Client: The target is 8-oxo-dGTP diphosphatase, with this sequence: MHISVRGIVEKDDGIILIHRIKPREDGTLRDYFVVPGGKKEEGESNLETLNREIEEELGITVDVKEKLIEYDDQAYNDSIQIFYICTHKDGIIGTGNGPEMTNKNEYKGTFEPVVVKYEDLKNVNLVPEAIKDLLVERYEEIKNEKKL

The starting minibinder is: MRLYPYYDKDDRYRPIATVIVDEEGRLIRAKYYREYKDEALKFIARIKRRYPNEEIEEVVNESQ

Folding the sequences together gives this model.
Amino acid sequence: MHISVRGIVEKDDGIILIHRIKPREDGTLRDYFVVPGGKKEEGESNLETLNREIEEELGITVDVKEKLIEYDDQAYNDSIQIFYICTHKDGIIGTGNGPEMTNKNEYKGTFEPVVVKYEDLKNVNLVPEAIKDLLVERYEEIKNEKKL
Amino acid sequence: MRLYPYYDKDDRYRPIATVIVDEEGRLIRAKYYREYKDEALKFIARIKRRYPNEEIEEVVNESQ
Repeated sequence: MHISVRGIVEKDDGIILIHRIKPREDGTLRDYFVVPGGKKEEGESNLETLNREIEEELGITVDVKEKLIEYDDQAYNDSIQIFYICTHKDGIIGTGNGPEMTNKNEYKGTFEPVVVKYEDLKNVNLVPEAIKDLLVERYEEIKNEKKL
Repeated sequence: MRLYPYYDKDDRYRPIATVIVDEEGRLIRAKYYREYKDEALKFIARIKRRYPNEEIEEVVNESQ
């Protein structure tokens, strides 16, 4: 069983996601977004994993606000994904040096960190879809404020 | 909270059902596509058996 830790990093009027364009087996392109993060290494805490993966993928540090949910995918992928809500603290997005940013593994597709505005979350293909649904609902409360 | 996905055998990217439970196993939310209702209800029942039985009215959503 694997544990992955992912950070939903709030910044300005949105969250930071990774935009991927990856070939499928049939040659068509899969265009999707994912929450930054990755597999927990032996001896790491969840927060150590979170901070390491965020620095590797985004080049930033974050403050952790709360755990959002555990996505229990043990039946299909023998994994659990733990999602935290975070805020941007230091660093410039896109300056990460992890394997995904350096494209050192053959045939990984592209990785592009982007800030997706709260109002646009429903319009992007964020996977897993159940996480997208929760985030759309979470940030609908922000739309009810007087400012956009 | 803990979210459990259930996938069709031919699509590993879009779950056909999901169940969210709280720390005590109370059903917070269940969502599934209408065409998979029978499978989804069996899955939901399987998840509920892992936890103390609570009679919670579930929210059922159809996906587009």

Consultant: All structures and effects on binding here are computed, reflecting a model's assessment of the interface rather than any measurement.

Client: The first trial changes the starting binder by K31H. What happens?

Consultant: Predicted binding is essentially unchanged, so the start remains the reference, the best design so far. K31 forms a salt bridge with target D133, whereas histidine finds no lasting partner. That bridge appears dispensable.

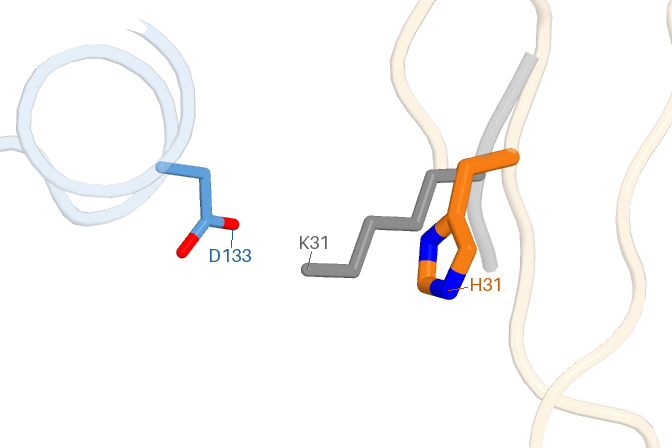
K31H beside target D133, with the old side chain gray, the new one orange and target residues blue. Only one of the repeated predictions is pictured each time, with dashes for its possible hydrogen bonds; the text follows the consensus of the predictions, so the two can differ.

Client: What about L3K, in the binder's first strand?

Consultant: The calculation strongly disfavors it. L3 rests against target I69, Y71 and A130, while its backbone hydrogen-bonds to those of E70 and D72. With lysine, the model cannot place the binder reliably, probably because a charge is costly to bury in this hydrophobic patch.

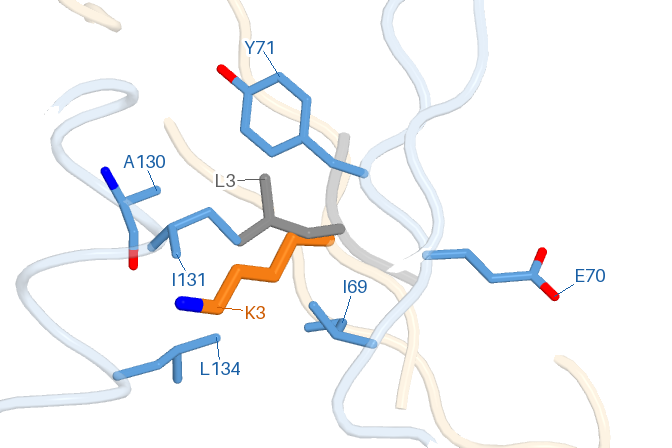
L3K, overlaid on the earlier pose, with target I69, E70, Y71, A130, I131 and L134.

Client: And Y13G, in a binder loop?

Consultant: This variant is far less likely to bind, by the model. Y13 lies against target R30, and the glycine variant has no dependable bound position. Removing the side chain may both cost that contact and leave the loop too flexible.

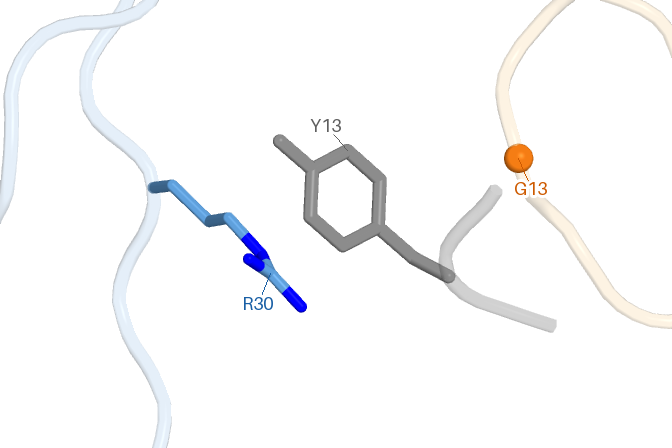
Y13G, superimposed on the earlier pose, near target R30.

Client: How does Y13D fare at the same position?

Consultant: It is predicted to improve binding and becomes the reference. Where tyrosine only leans on target R30, aspartate forms a salt bridge with it, touches V127 and makes a backbone hydrogen bond with E129. A smaller, acidic residue plausibly seats the loop better beside that arginine.

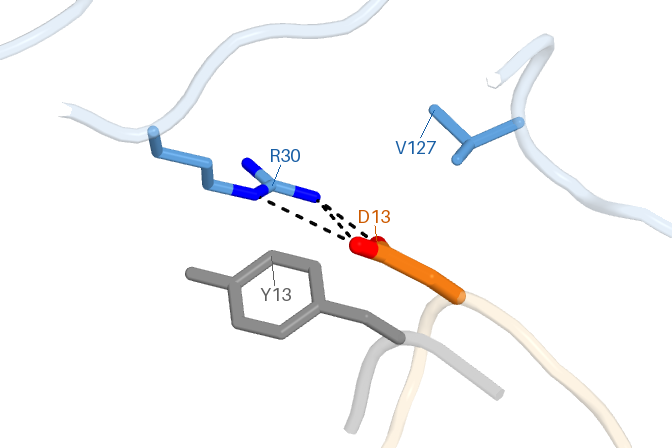
Y13D with target R30 and V127.

Client: With D13 in place, what does Y7Q do?

Consultant: Predicted binding is sharply reduced. The binder's loop residue Y7 hydrogen-bonds with target Y71 and lies against D73 and Y76. Glutamine only grazes these residues, and the binder shifts. It can form hydrogen bonds too, so the broad, rigid ring is probably what is missed.

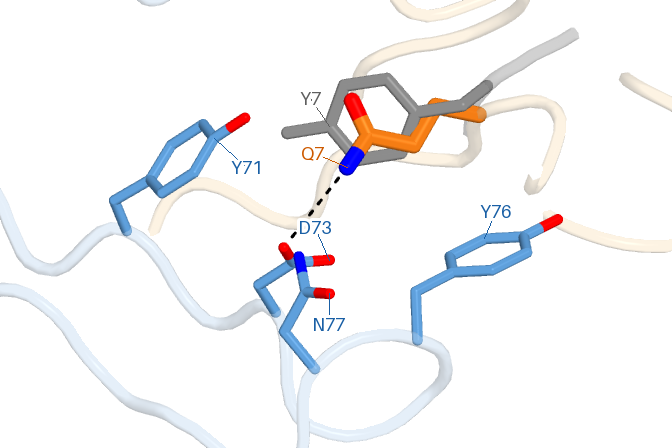
Y7Q among target Y71, D73, Y76 and N77.

Client: What comes of P5Y, in the first strand?

Consultant: It is predicted to destabilize the complex. Proline fits against target Y71 and D73; tyrosine keeps Y71, reaches P128 and hydrogen-bonds to the backbone of A130. Despite gains elsewhere, binder Y7 loses its packing with target D73, and binder D13 loses R30 and V127. The larger ring seems to displace the neighboring loop.

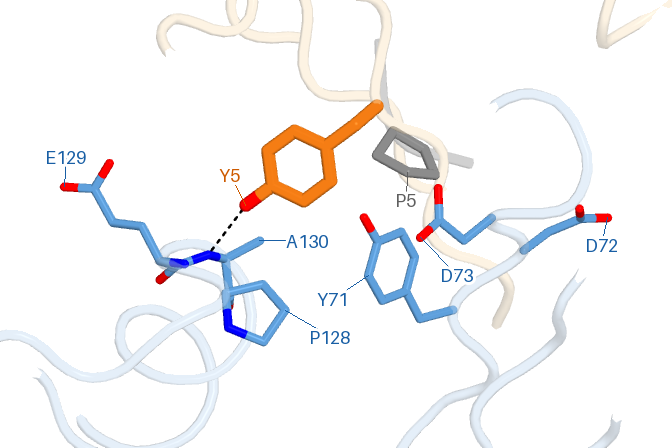
P5Y with target Y71, D72, D73, P128, E129 and A130.

Client: How does the model treat L3F?

Consultant: It strongly disfavors the change. Phenylalanine retains leucine's contacts and adds target L134, while binder I20 parts from target I69. That hardly explains so large a drop, though the ring may crowd the site. Taken with lysine, it suggests that both shape and hydrophobicity matter here.

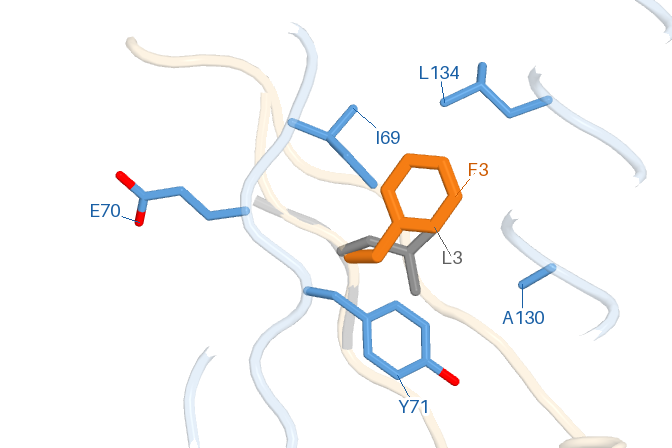
L3F against target I69, E70, Y71, A130 and L134.

Client: And R14W, back in the loop?

Consultant: It is predicted to impair binding severely. R14 lies along target E129 and forms a salt bridge with it. Tryptophan touches N125 and E129 but cannot pair with the charge. Backbone hydrogen bonds from binder Y7 to target Y76 and binder D13 to target E129 also disappear, suggesting that its bulk disturbs the loop.

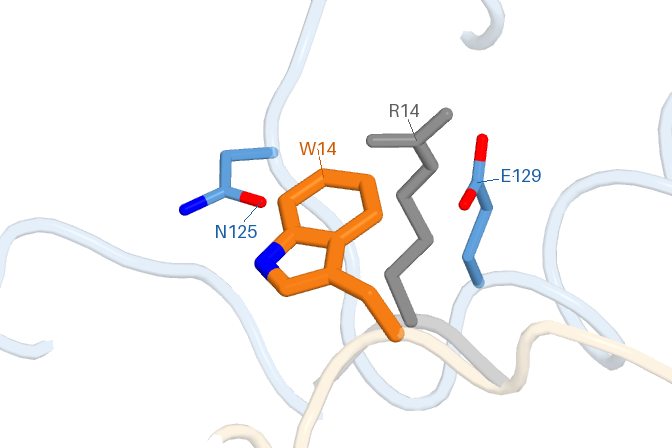
R14W beside target N125 and E129.

Client: What happens with Y4F?

Consultant: The calculation favors it, and it joins D13 in the reference. Either ring at this first-strand position rests on target D72. The hydroxyl appears unnecessary, but the contacts do not explain why removing it helps.

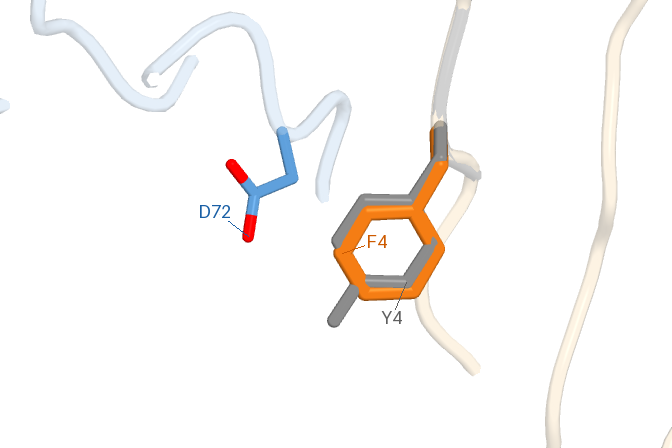
Y4F next to target D72.

Client: What about R2Y, on the same strand?

Consultant: Predicted binding is reduced. R2 forms salt bridges with target E70 and D72, while tyrosine merely sits against E70. This acidic edge of the target's strand seems to prefer a positive partner.

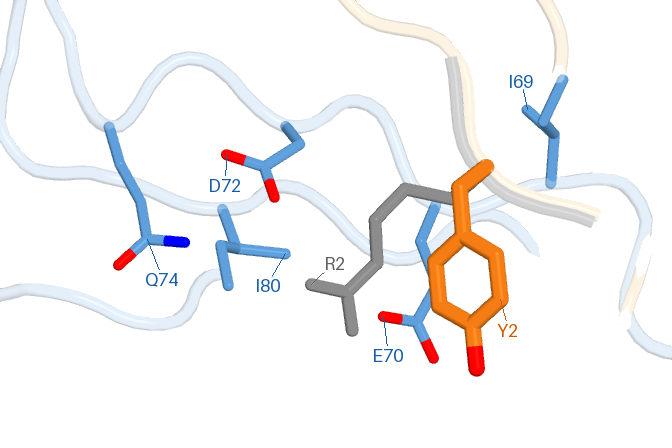
R2Y with target I69, E70, D72, Q74 and I80.

Client: How does Y33R, in the third strand, compare?

Consultant: It is about as likely to bind, by the model, so the reference stands. Y33 hydrogen-bonds to target E129. Arginine makes no persistent contact despite its complementary charge, so that hydrogen bond seems to contribute little.

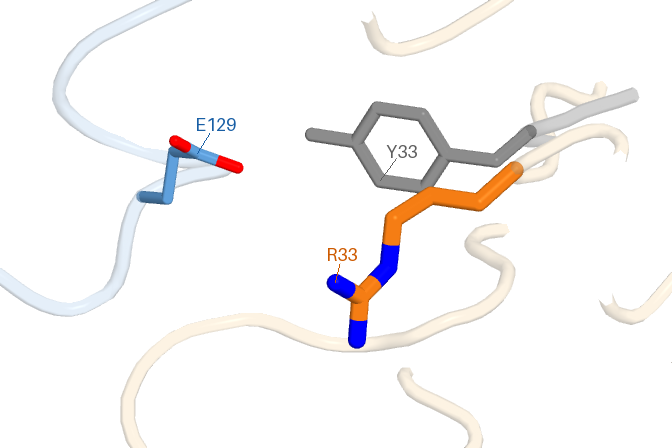
Y33R near target E129.

Client: And E54Y?

Consultant: The calculation is indifferent, and E54 stays. Neither glutamate nor tyrosine at this binder loop position steadily engages the target.

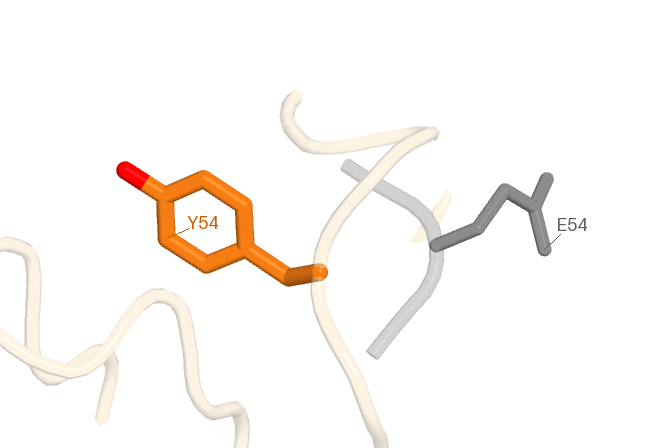
E54Y, with the old binder overlaid on the new pose and no target residue close enough to draw.

Client: What does D13L do?

Consultant: It leaves predicted binding about level, and the reference keeps D13. Leucine gives up the contacts with target R30, V127 and E129, and binder Y33 loses its hydrogen bond too. The contacts do not explain this tolerance, which cautions against crediting aspartate's earlier gain to the salt bridge alone.

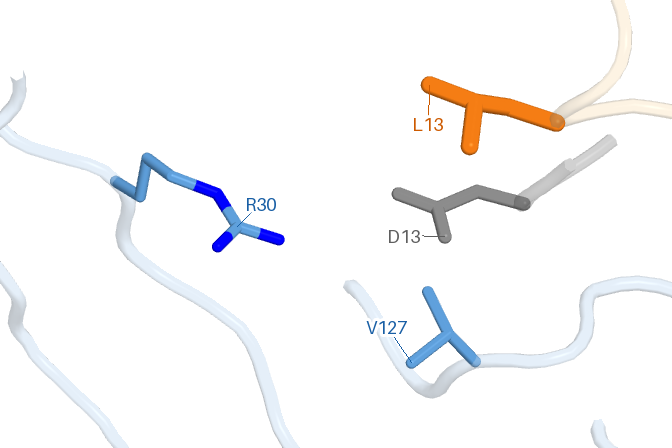
D13L with target R30 and V127.

Client: What is the call on R29G, in the third strand?

Consultant: It is predicted to impair binding. The salt bridge from R29 to target E137 is lost, and although binder K31 picks up E137, that does not make up for it. Glycine may also loosen the strand.

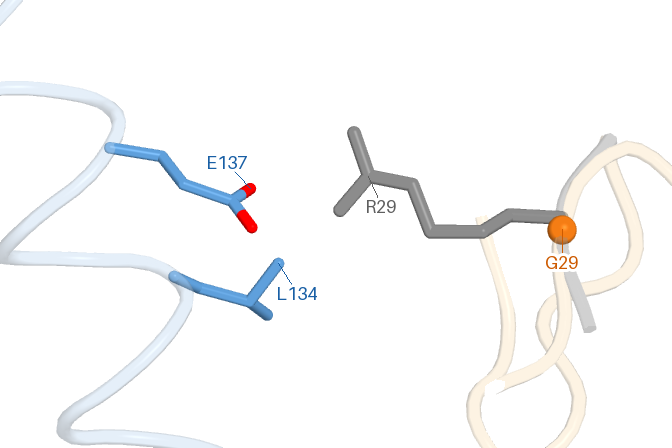
R29G near target L134 and E137.

Client: And the trial with D13K?

Consultant: The calculation disfavors it. Lysine trades aspartate's contacts for a hydrogen bond to target N125. Binder P5 and Y7 stop packing against target D73, and binder R14 loses its salt bridge to E129. Since neutral leucine is tolerated, repulsion from target R30 is a plausible cause.

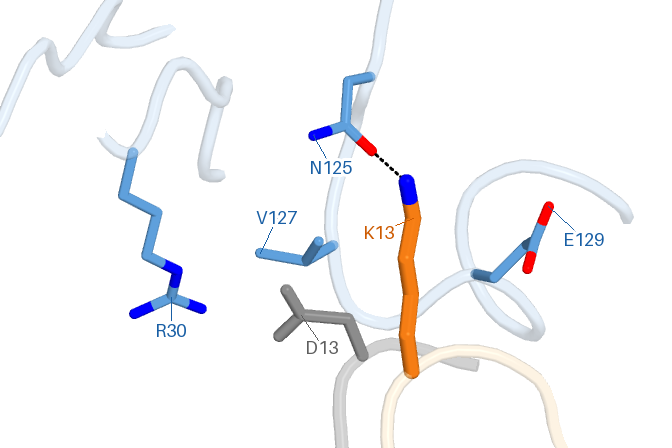
D13K among target R30, N125, V127 and E129.

Client: How does I56F turn out?

Consultant: It is predicted to stabilize the complex and is carried into the reference. Neither residue at this loop position has a lasting target contact, so the interface offers no explanation. An effect on the binder's own fold is possible.

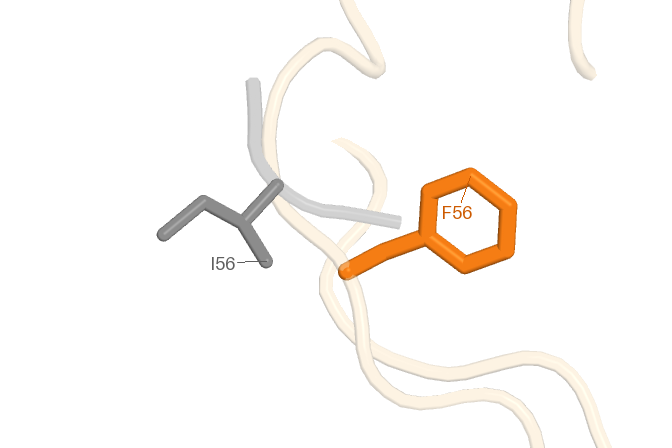
I56F, with the old binder superimposed on the new pose and no target residue within drawing range.

Client: What about E54K on that background?

Consultant: Predicted binding holds about steady, so the change is not kept. Lysine, like glutamate, stays clear of the target, and the charge here seems to matter little.

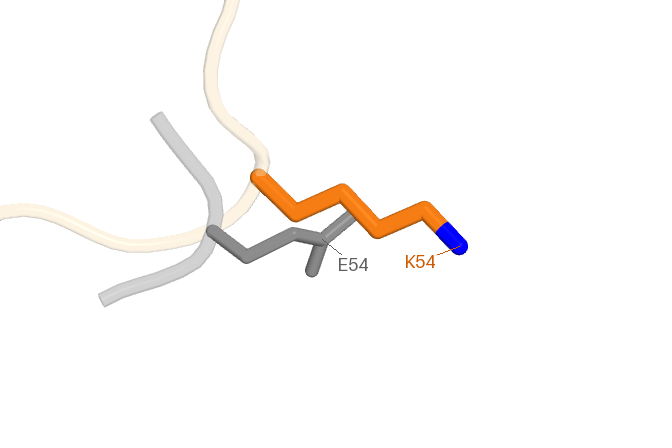
E54K, with no target residue near enough to show.

Client: And R14K?

Consultant: The model finds it about equally likely to bind, and R14 stays. In this reference arginine simply lies against target E129, and lysine does likewise. A long, flexible, positive side chain seems to suit the spot better than tryptophan.

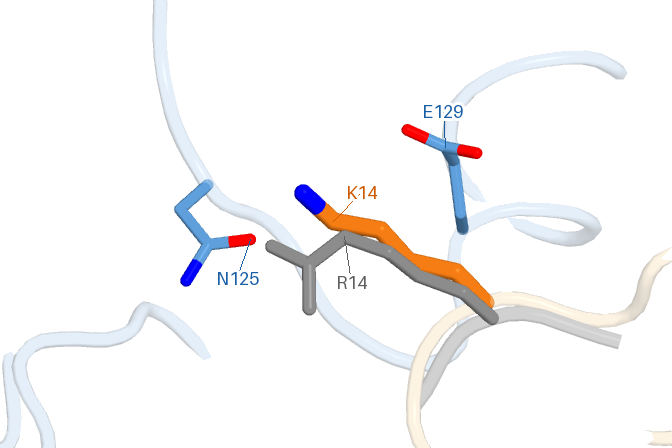
R14K beside target N125 and E129.

Client: What does T18M do in the second strand?

Consultant: It makes the design less likely to bind, by the model. Threonine and methionine both only brush target A130, so the contacts leave this unexplained. The branched threonine may support the strand better.

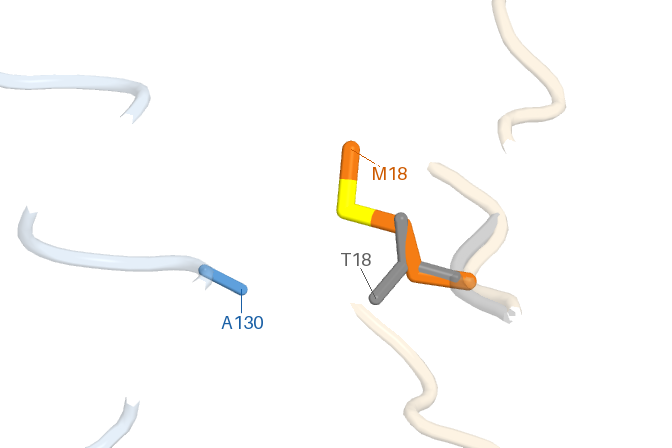
T18M near target A130.

Client: Which design comes out best overall?

Consultant: The one carrying Y4F+Y13D+I56F, with a confidently modelled interface and predicted binding greatly improved over the start. Its sequence is: MRLFPYYDKDDRDRPIATVIVDEEGRLIRAKYYREYKDEALKFIARIKRRYPNEEFEEVVNESQ

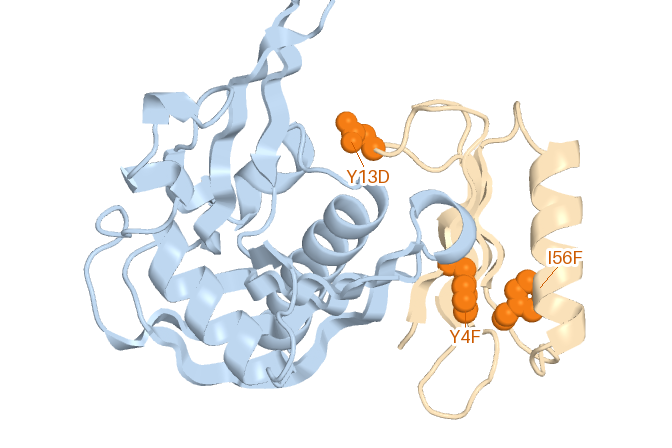
The final complex, with the target pale blue, the binder pale orange and the side chains of Y4F+Y13D+I56F as orange spheres.

Client: So what does this target want from a binder?

Consultant: The predictions favor a binder strand paired with the backbone of target E70 and D72. Along it, they prefer positive R2 for those acids, leucine at 3 for the patch of I69, Y71 and A130, phenylalanine at 4 and compact proline at 5.

In the binder's following loop, they favor aromatic Y7 against target Y71, D73 and Y76, aspartate at 13 beside R30, with leucine tolerated, and arginine or lysine at 14 against E129. Binder R29 is worth keeping opposite target E137, and binder T18 and F56 are preferred for less clear reasons. Positions 31, 33 and 54 tolerate the changes tried.

The calculation argues against lysine or phenylalanine at 3, large rings at 2, 5 or 14, losing the ring at 7, positive charge at 13, and glycine at 13 or 29.